How a nanobody meets a phenylalanine-rich strand: problems and solutions

A phenylalanine sits at the heart of this site, its ring offered to the binder from a strand, with a second phenylalanine right beside it. Such a surface is greasy and aromatic, but the strand's backbone also offers polar groups that a binder's side chains can reach. The target is an endonuclease from Erwiniaceae, and the sequence shown may be only one domain of it. The binder is a nanobody.

Target sequence: MGKYYYVNTKAGSAGVYRVHTAHCPSLPSLNDRFFLGTFYAPLDAIKQARKYYAYAEGCKTCCPQRKNKEKIIKNQSVTTIMPSC

Starting nanobody: QVQLQESGGGLVQAGGSLRLSCAASERSYIIIGMGWFRQAPGREREFLAQIYWDNGITYYAESVKDRTTISRDNAKNTVYLEMNNLNADDTGIYFCAALLKRRGTGEPPPLYWGQGTQVTVSS

The predicted pose of the binder on its target:
């Protein structure tokens, strides 16, 4: 099973709506977050949030961006698990 | 502005069921999703259930998932909560919340809250 993700319903100072895992230390209060669902990877949760918030990005702590496309360990299975967020 | 109107609260017997409804009154908005929360006296508001409007996918808090059902009526812009086998710990104010996007704008959808409806479980 994937992880639970939320989006902050209030933009930060740069106008960005941050996506968090449920255990993020920076998780917004209940009044300021919307449950996105369960996802295996942060990019899938961010894609969901972008349906509603064009400028949605992952929290740098719980949803670090994966920039290195050159990583050799590329799993061909669709069940690849992303253990960190 | 947008108003969320909860109904169906009141006094219920222990072991009984509650059935709540919440209607989004403003037709100029698209419903993204609606959910139910509750708050017992002296406690934080807690999540109960959520339903996405376009695909009907539901999510439930683990503590209540075995006795709780969330559903929707698209024609009435109304979300429903049914909870069975009530006990005194279910007493509290039940809130509806909705993420609503204004039609024809690029405005980011804010989260809206209802005023709440009291549910009291007696033995």
């Amino acid at each position: 099973m994937g992880k639970y993700y939320y989006v902050n319903t209030k933009a930060g100072s740069a106008g960005v709506y941050r996506v968090h895992t449920a255990h993020c230390p920076s998780l917004p209060s209940l009044n300021d977050r919307f449950f996105l669902g369960t996802f295996y990877a942060p990019l899938d949760a961010i894609k969901q949030a972008r349906k509603y918030y064009a400028y949605a990005e992952g929290c740098k702590t719980c949803c670090p961006q994966r920039k290195n496309k050159e990583k050799i360990i590329k799993n061909q299975s669709v069940t690849t698990i992303m253990p960190s967020c | 502005q947008v108003q969320l109107q909860e109904s169906g609260g009141g006094l219920v017997q222990a072991g009984g069921s509650l059935r709540l409804s919440c209607a989004a009154s403003e037709r100029s908005y698209i419903i993204i999703g609606m959910g139910w929360f509750r708050q017992a006296p002296g406690r934080e508001r807690e999540f109960l259930a959520q339903i996405y409007w376009d695909n009907g996918i539901t999510y439930y808090a683990e503590s209540v998932k075995d006795r709780t059902t969330i559903s929707r009526d698209n024609a009435k812009n109304t979300v429903y909560l049914e909870m069975n086998n009530l006990n005194a710990d279910d007493t509290g104010i039940y809130f509806c919340a909705a993420l609503l996007k204004r039609r024809g704008t690029g405005e980011p959808p804010p989260l809206y809250w209802g005023q709440g409806t009291q549910v009291t479980v007696s033995s």

Numbering runs sequentially along each chain as shown, so the nanobody positions do not follow an antibody numbering scheme. The two phenylalanines are target Phe34 and Phe35, in a strand that continues through Leu36, Gly37 and Thr38. Target Tyr17, Tyr52, Tyr53 and the loop residues Thr9, Leu30 and Asn31 complete the site. The structures and binding effects described here are all inferred by computation; none has been observed in an experiment.

Each problem applies one or two swaps to the best design so far. Try to guess the result before reading the solution.

Problem: The starting nanobody has a tyrosine at position 52, in CDR2. What does the swap Y52T do?

Solution: It is predicted to be strongly deleterious, so Tyr52 stays. In the starting model, the binder's Tyr52 lies against target Phe34, Leu36 and Tyr52, and its side chain hydrogen bonds to the backbone of Phe35 and Leu36. Thr52 cannot be placed reliably, so its contacts cannot be read. Threonine is smaller and has no ring, which may cost some of that broad contact.

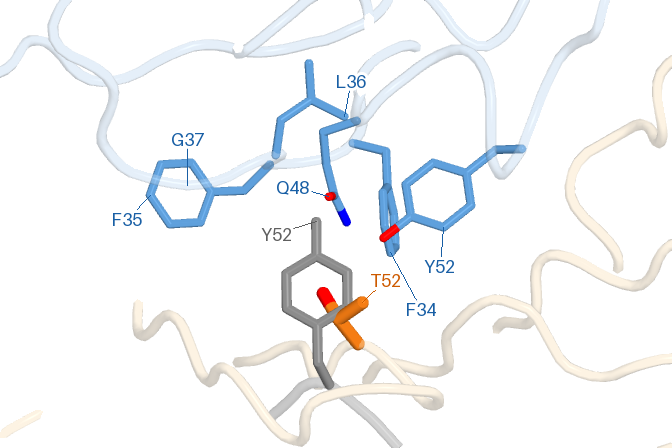
Close-up of Y52T, with the old side chain in gray, the new one in orange and target residues, including Phe34, Leu36 and Tyr52, in blue. Here and below, any dashes link polar atoms that lie close in one sampled model; the description keeps to bonds found in a majority of the models.

Problem: Pro108 is in CDR3. What follows from the swap P108W?

Solution: The modelled interface deteriorates badly, and Pro108 is kept. This proline rests on target Tyr17 and Tyr53. The model gives no dependable position for Trp108. A likely reason is size: tryptophan is far bulkier than proline and may not fit in the same space.

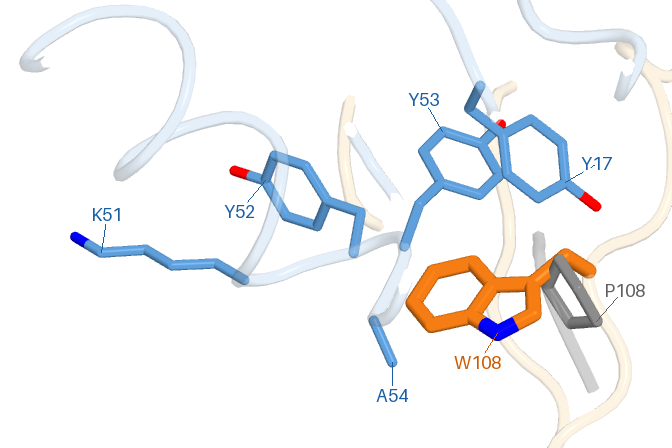
Close-up of P108W, with target residues including Tyr17, Tyr52 and Tyr53.

Problem: Back at CDR2 position 52, the swap is now Y52S. How does serine fare in place of tyrosine?

Solution: Predicted binding is greatly reduced, and the tyrosine stays again. The contacts at stake are those with target Phe34, Leu36 and Tyr52, plus the side-chain bonds to the backbone of Phe35 and Leu36. Ser52 has no trustworthy placement. Serine keeps a hydroxyl but loses the ring, so the missing aromatic surface may be part of the cost.

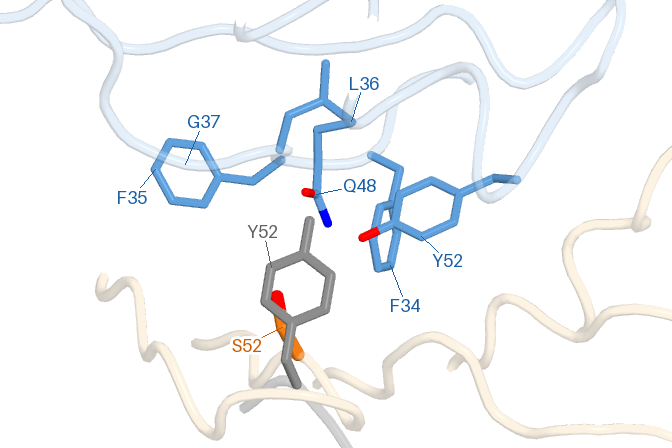
Close-up of Y52S, with target residues including Phe34, Phe35, Leu36 and Tyr52.

Problem: Tyr59 lies near the end of the CDR2 region. What does the swap Y59V do?

Solution: By the score, this design is far inferior, and Tyr59 remains. The tyrosine covers target Phe35 and Gly37. Where Val59 would sit is unresolved. Valine is nonpolar but small and not aromatic, so it probably cannot cover the strand as tyrosine does.

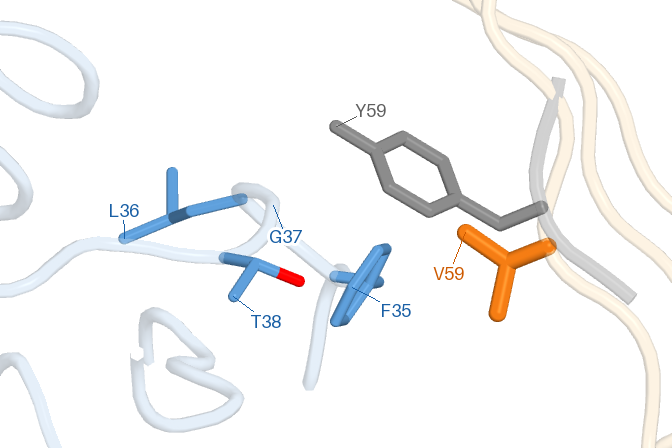
Close-up of Y59V, with target residues Phe35, Leu36, Gly37 and Thr38.

Problem: Pro110 is in CDR3, next to two other prolines. What does the swap P110K do?

Solution: It is predicted to boost binding, and Lys110 is carried forward. Neither the old proline nor the new lysine makes a lasting contact with the target. The one recorded gain is elsewhere, where the binder's Gln50 now also touches target Phe35. That does not show how a change at position 110 helps, so the cause stays open.

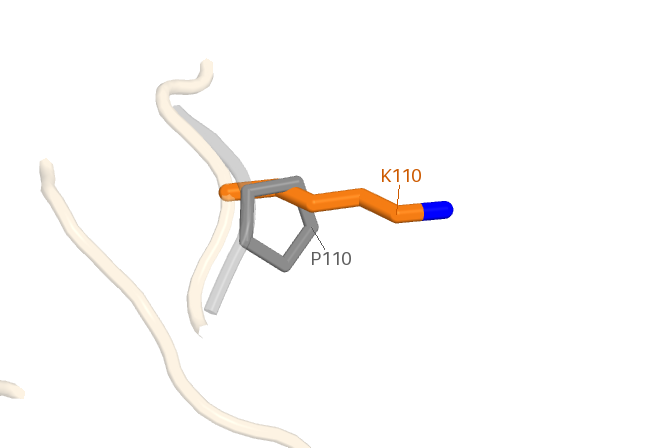
Close-up of P110K, where no target residue is close enough to be drawn.

Problem: Two CDR2 swaps are made together on the design carrying Lys110: Y52N and N55S. What is their joint effect?

Solution: The modelled interface improves, and both swaps are carried forward. The contacts do not explain it. Asn52 only grazes target Phe34, Phe35 and Leu36, where Tyr52 had packed firmly and formed hydrogen bonds. Position 55 has no steady target contact before or after. The credit cannot be divided between the two. Asparagine is also small and ringless, so size alone cannot account for the poor results of threonine and serine at position 52.

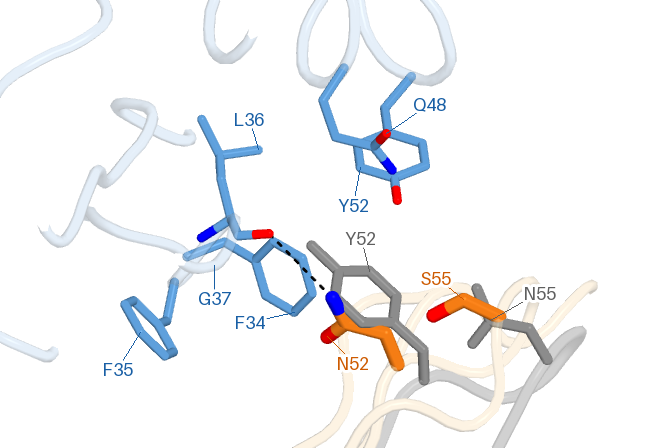
Close-up of Y52N and N55S, with target residues including Phe34, Phe35, Leu36 and Tyr52.

Problem: Position 52 now holds asparagine. What does the swap N52F do?

Solution: This design is superior by the score, and Phe52 is carried forward with Lys110 and Ser55. Where Asn52 made only light contact, Phe52 packs against target Phe34 and Leu36. In addition, the side chain of the binder's Tyr59 gains a hydrogen bond to the backbone of target Thr38, while the binder's Trp113 loses one to target Asn31. A large, nonpolar ring plausibly suits this greasy patch better than a small polar amide.

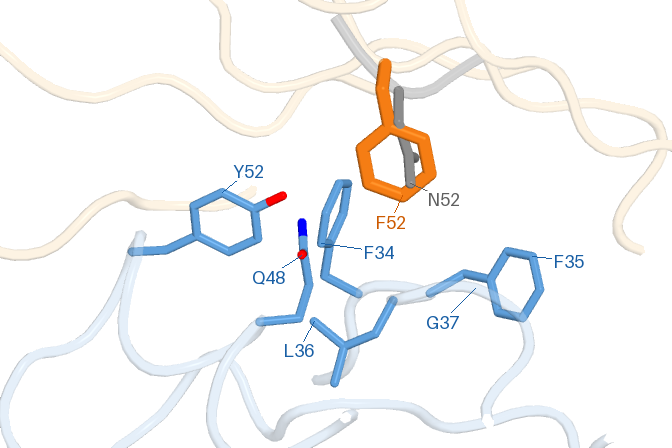
Close-up of N52F, with target residues including Phe34, Phe35, Leu36 and Tyr52.

Problem: Two CDR2 positions change at once, with the swaps Q50S and F52W. Does the pair help?

Solution: No; the pair is predicted to diminish binding severely, so Gln50 and Phe52 stay. Gln50 had packed on target Phe34 and Phe35, with a side-chain hydrogen bond to the backbone of Phe35; Ser50 merely brushes both rings. Trp52 keeps Phe34 and Leu36 and adds target Gln48 and Tyr52. The short serine's loss of contact may outweigh the tryptophan's gains, but the two effects are not separated.

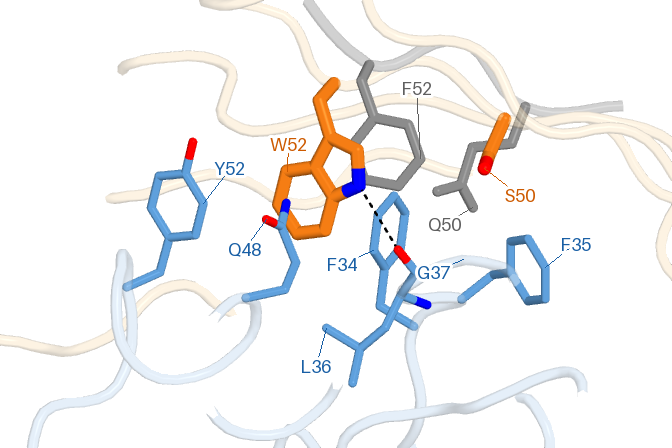
Close-up of F52W and Q50S, with target residues including Phe34, Phe35, Leu36, Gln48 and Tyr52.

Problem: Arginine enters twice, through F52R in CDR2 and P109R in CDR3. What is the outcome?

Solution: The modelled interface deteriorates steeply, and neither swap is kept. Phe52 had covered target Phe34 and Leu36. Pro109 had packed on target Tyr52 and Tyr53, with its own backbone hydrogen bonding to Tyr53. Neither arginine has a position that can be relied on. Placing charge where nonpolar side chains met a largely greasy surface is a plausible cost, though which arginine matters more is unknown.

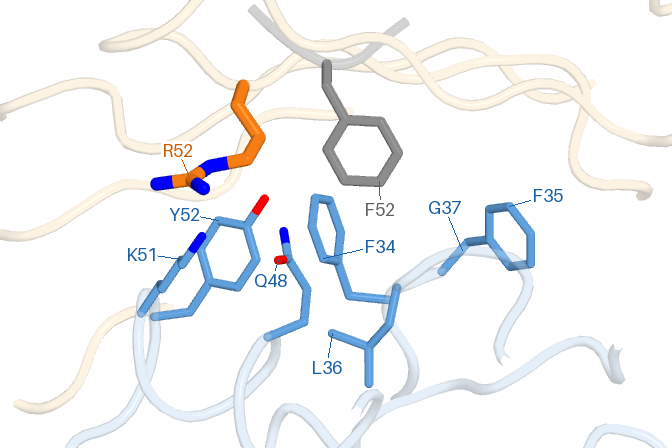
Close-up of F52R, with target residues including Phe34, Leu36, Lys51 and Tyr52.

Problem: Position 59 changes again, this time by Y59S. What happens?

Solution: Predicted binding is reduced by a wide margin, and Tyr59 stays. Ser59 still touches target Phe35, but the packing on Gly37 and the side-chain bond to the backbone of Thr38 are gone. Serine is polar like tyrosine's hydroxyl end but much smaller, so lost reach and surface are the likely cause.

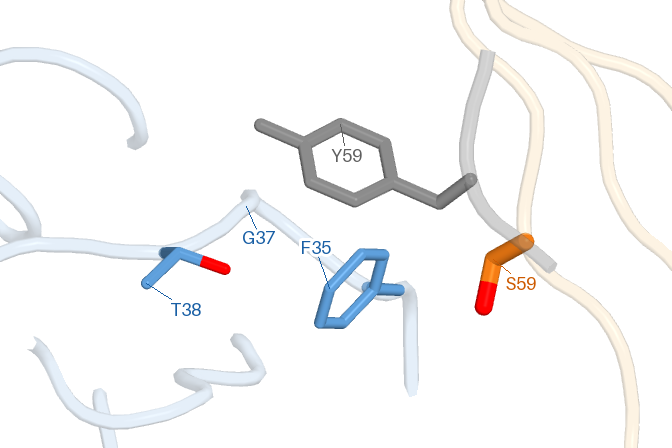
Close-up of Y59S, with target residues Phe35, Gly37 and Thr38.

Problem: What if the same tyrosine becomes histidine, by Y59H?

Solution: This swap is predicted to be about neutral, so the best design so far keeps Tyr59. His59 holds on to target Phe35 and picks up Tyr4, but gives up Gly37 and the bond to Thr38. Elsewhere, the binder's Phe52 gains contact with Phe35, while its Leu111 loses Asn31. Histidine retains an aromatic ring, which may be why it is tolerated.

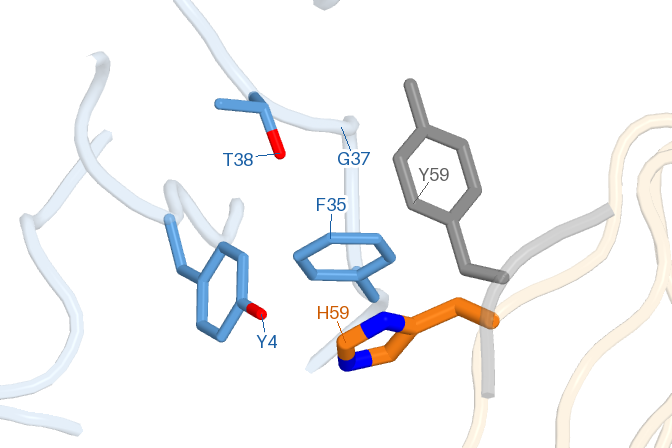
Close-up of Y59H, with target residues Tyr4, Phe35, Gly37 and Thr38.

Problem: Leu99, in CDR3, becomes charged through the swap L99R. What does that do?

Solution: The design is inferior by the score, a clear step down, and Leu99 stays. The leucine had packed on target Phe34. Arg99 still does, and adds contact with target Cys85 and side-chain hydrogen bonds to the backbone of Arg33 and Cys85. But the whole pose shifts: the binder's Gln50 loses Phe34 and its bond to Phe35, and Phe52 leaves Phe34 for Phe35 and Gly37. The new polar contacts probably do not repay what the neighbors lose.

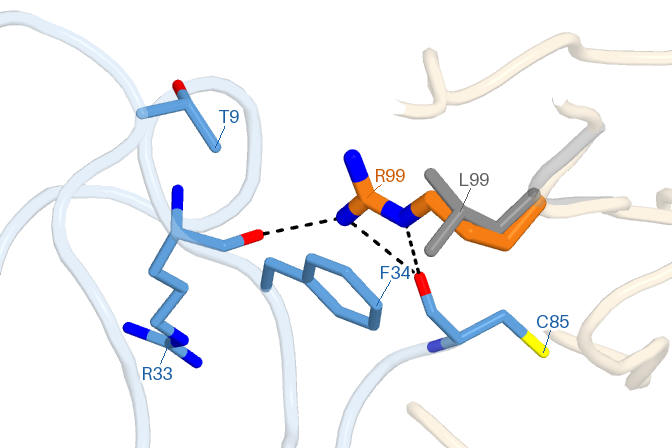
Close-up of L99R, with the old binder laid onto the new pose and target residues Thr9, Arg33, Phe34 and Cys85.

Problem: Isoleucine enters at two positions, by F52I in CDR2 and L99I in CDR3. Both stay nonpolar. Is that enough?

Solution: It is not, as the pair is predicted to be highly deleterious and both original residues stay. Phe52 had covered target Phe34 and Leu36, and Leu99 had also met Phe34. Neither isoleucine is placed with any certainty. Losing the ring at position 52 may contribute, but the swaps are not tested apart.

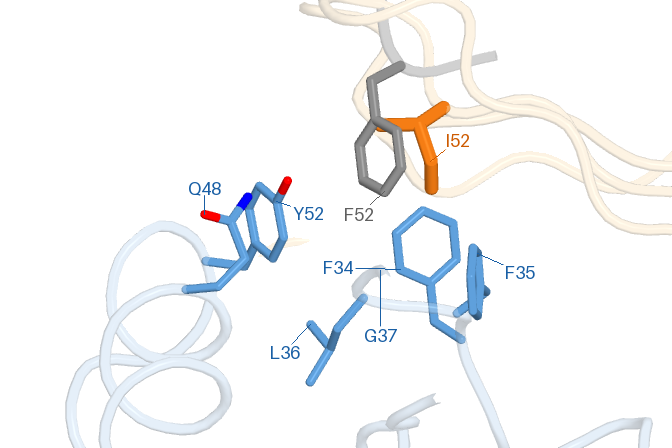
Close-up of F52I, with target residues including Phe34, Phe35, Leu36 and Tyr52.

Problem: Two CDR3 leucines change together, by L99F and L111T. What is the result?

Solution: Predicted binding is much reduced, and both leucines remain. Phe99 actually touches more of the target, meeting Phe34, Tyr52 and Tyr53. Thr111, though, only skims Thr9 and Arg33, where Leu111 had packed on Thr9 and Asn31, and the binder's Pro108 loses Tyr17. The larger ring may crowd its surroundings while the smaller threonine leaves a gap, but the pair hides each swap's share.

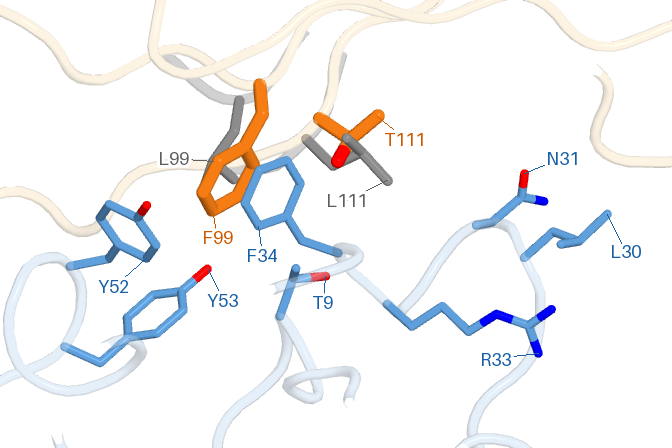
Close-up of L99F and L111T, with target residues including Thr9, Asn31, Phe34, Tyr52 and Tyr53.

Problem: Gln50 in CDR2 is replaced by a large aromatic residue, through Q50W. Does the greasy site welcome it?

Solution: Quite the opposite: the modelled interface deteriorates heavily, and Gln50 is kept. The glutamine's packing on target Phe34 and Phe35 and its side-chain bond to the backbone of Phe35 all disappear. The binder adopts a different pose, with Trp50 against target Ile81 instead. Tryptophan is probably too bulky for the glutamine's place.

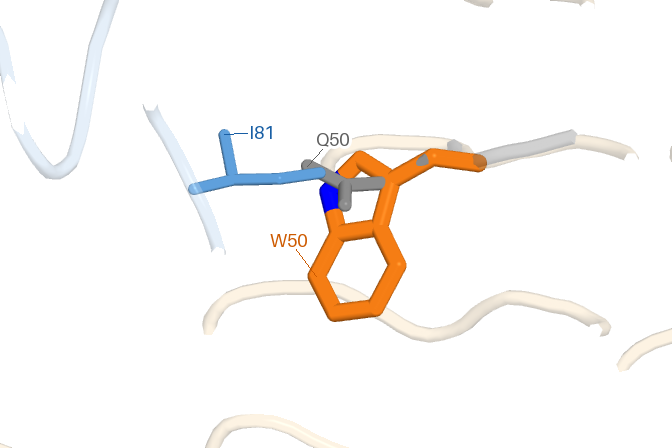
Close-up of Q50W, with the old binder laid onto the new pose and target residue Ile81.

Problem: Position 59 now loses its side chain altogether, through Y59G. What is the effect?

Solution: This design is far inferior by the score, and the tyrosine stays. Gly59 scarcely reaches target Phe35, and both the packing on Gly37 and the bond to Thr38 vanish. With no side chain, glycine has nothing to cover the strand with, which is the likely reason.

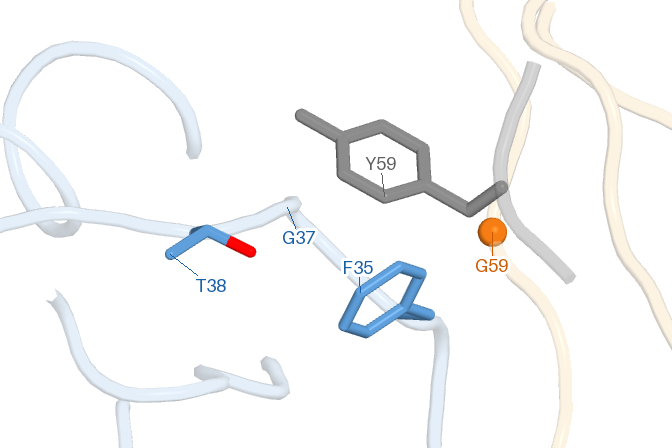
Close-up of Y59G, with target residues Phe35, Gly37 and Thr38.

Problem: One swap falls in CDR1 and one in CDR2: I32P and Q50N. How does the pair do?

Solution: It is predicted to diminish binding sharply, and neither swap is kept. Ile32 had packed on target Phe34 and Tyr52, and Gln50 on Phe34 and Phe35 with its bond to the Phe35 backbone. Neither replacement can be located well enough to read. Proline's stiffness and asparagine's shorter reach could both matter, and this design alone cannot tell them apart.

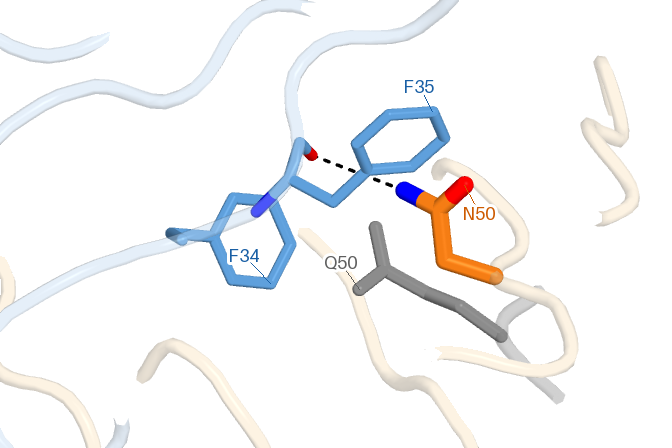
Close-up of Q50N, with target residues Phe34 and Phe35.

Problem: The swap Q50N is now made by itself. Is it harmful without the proline?

Solution: Yes, the swap alone is predicted to be severely deleterious, so Gln50 remains. Asn50 still packs on target Phe35 but loses Phe34 and the hydrogen bond to the Phe35 backbone. The binder's Ile32 also loses Phe34, and Tyr59 its bond to Thr38. Asparagine carries the same amide on a shorter side chain, so reach is the probable problem. What proline at position 32 does on its own remains unknown.

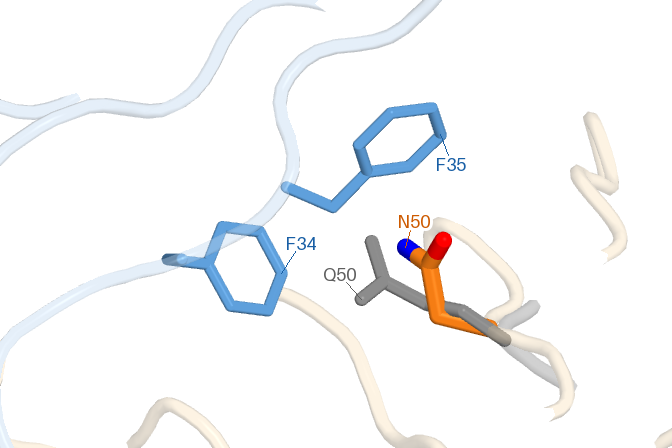
Close-up of Q50N made alone, with target residues Phe34 and Phe35.

Problem: Leu111, in CDR3, becomes a lysine through L111K. What changes?

Solution: Predicted binding is essentially unchanged, and Leu111 is retained. The leucine's packing on target Thr9 and Asn31 gives way to side-chain hydrogen bonds to the backbone of Leu30 and Arg33, and the binder's Trp113 gains a hydrogen bond to Asn31. Polar contacts seem to make up for the lost nonpolar ones.

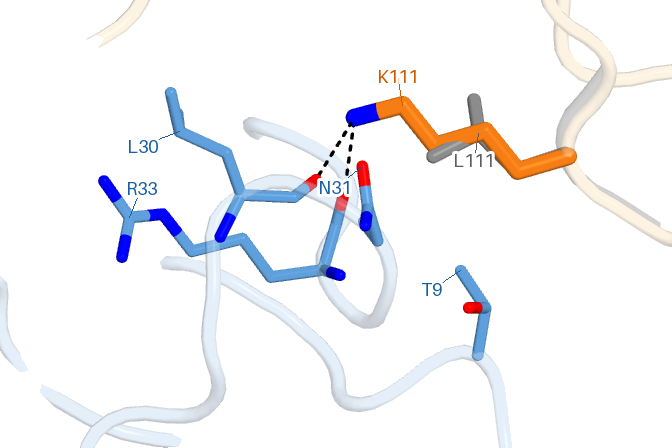
Close-up of L111K, with target residues Thr9, Leu30, Asn31 and Arg33.

The overall best is therefore the design that carries P110K, N55S and phenylalanine at position 52. It is predicted to be far better than the starting nanobody, and its modelled interface is a confident one.

Final nanobody: QVQLQESGGGLVQAGGSLRLSCAASERSYIIIGMGWFRQAPGREREFLAQIFWDSGITYYAESVKDRTTISRDNAKNTVYLEMNNLNADDTGIYFCAALLKRRGTGEPPKLYWGQGTQVTVSS

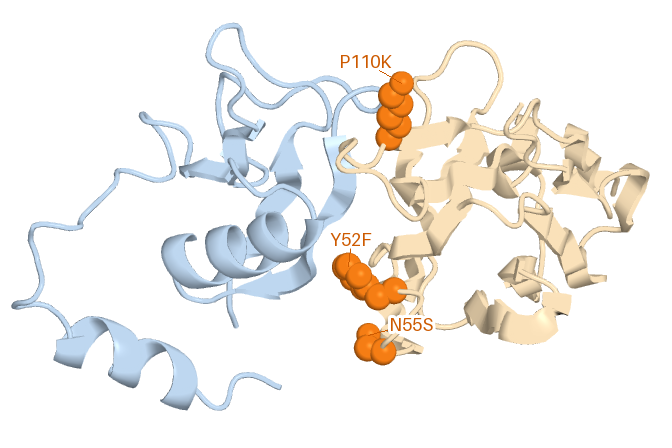
The whole final complex, with the target in pale blue, the binder in pale orange and the side chains that differ from the start as orange spheres.

What does this target want from a binder? The predictions favor a nonpolar, aromatic side chain at position 52, against target Phe34 and Leu36. Phenylalanine does best there. Threonine and serine fare badly in place of the original tyrosine, while asparagine rises only alongside N55S. Tryptophan, arginine and isoleucine all appear in losing pairs, so their own effects are uncertain.

Position 50 favors glutamine, long enough to lie on Phe34 and Phe35 and polar enough to bond to the strand's backbone. Asparagine and tryptophan each fail alone. Position 59 favors a ring that covers Phe35: tyrosine serves well and histidine about equally, while valine, serine and glycine are best avoided.

In CDR3, position 99 favors leucine on Phe34. Arginine alone is worse there, and phenylalanine and isoleucine are judged only in pairs. Pro108 is better left than turned into tryptophan. Pro109 looks worth keeping, though arginine there is tried only in company. Position 111 accepts leucine or lysine, while threonine's part in its pair is unclear. Lysine at position 110 is favored for reasons the contacts do not reveal.

The broad lesson is to match the greasy strand with well-fitted nonpolar and aromatic side chains, keep the glutamine that bonds to its backbone, and remember that extra bulk or extra contacts do not by themselves predict a better binder.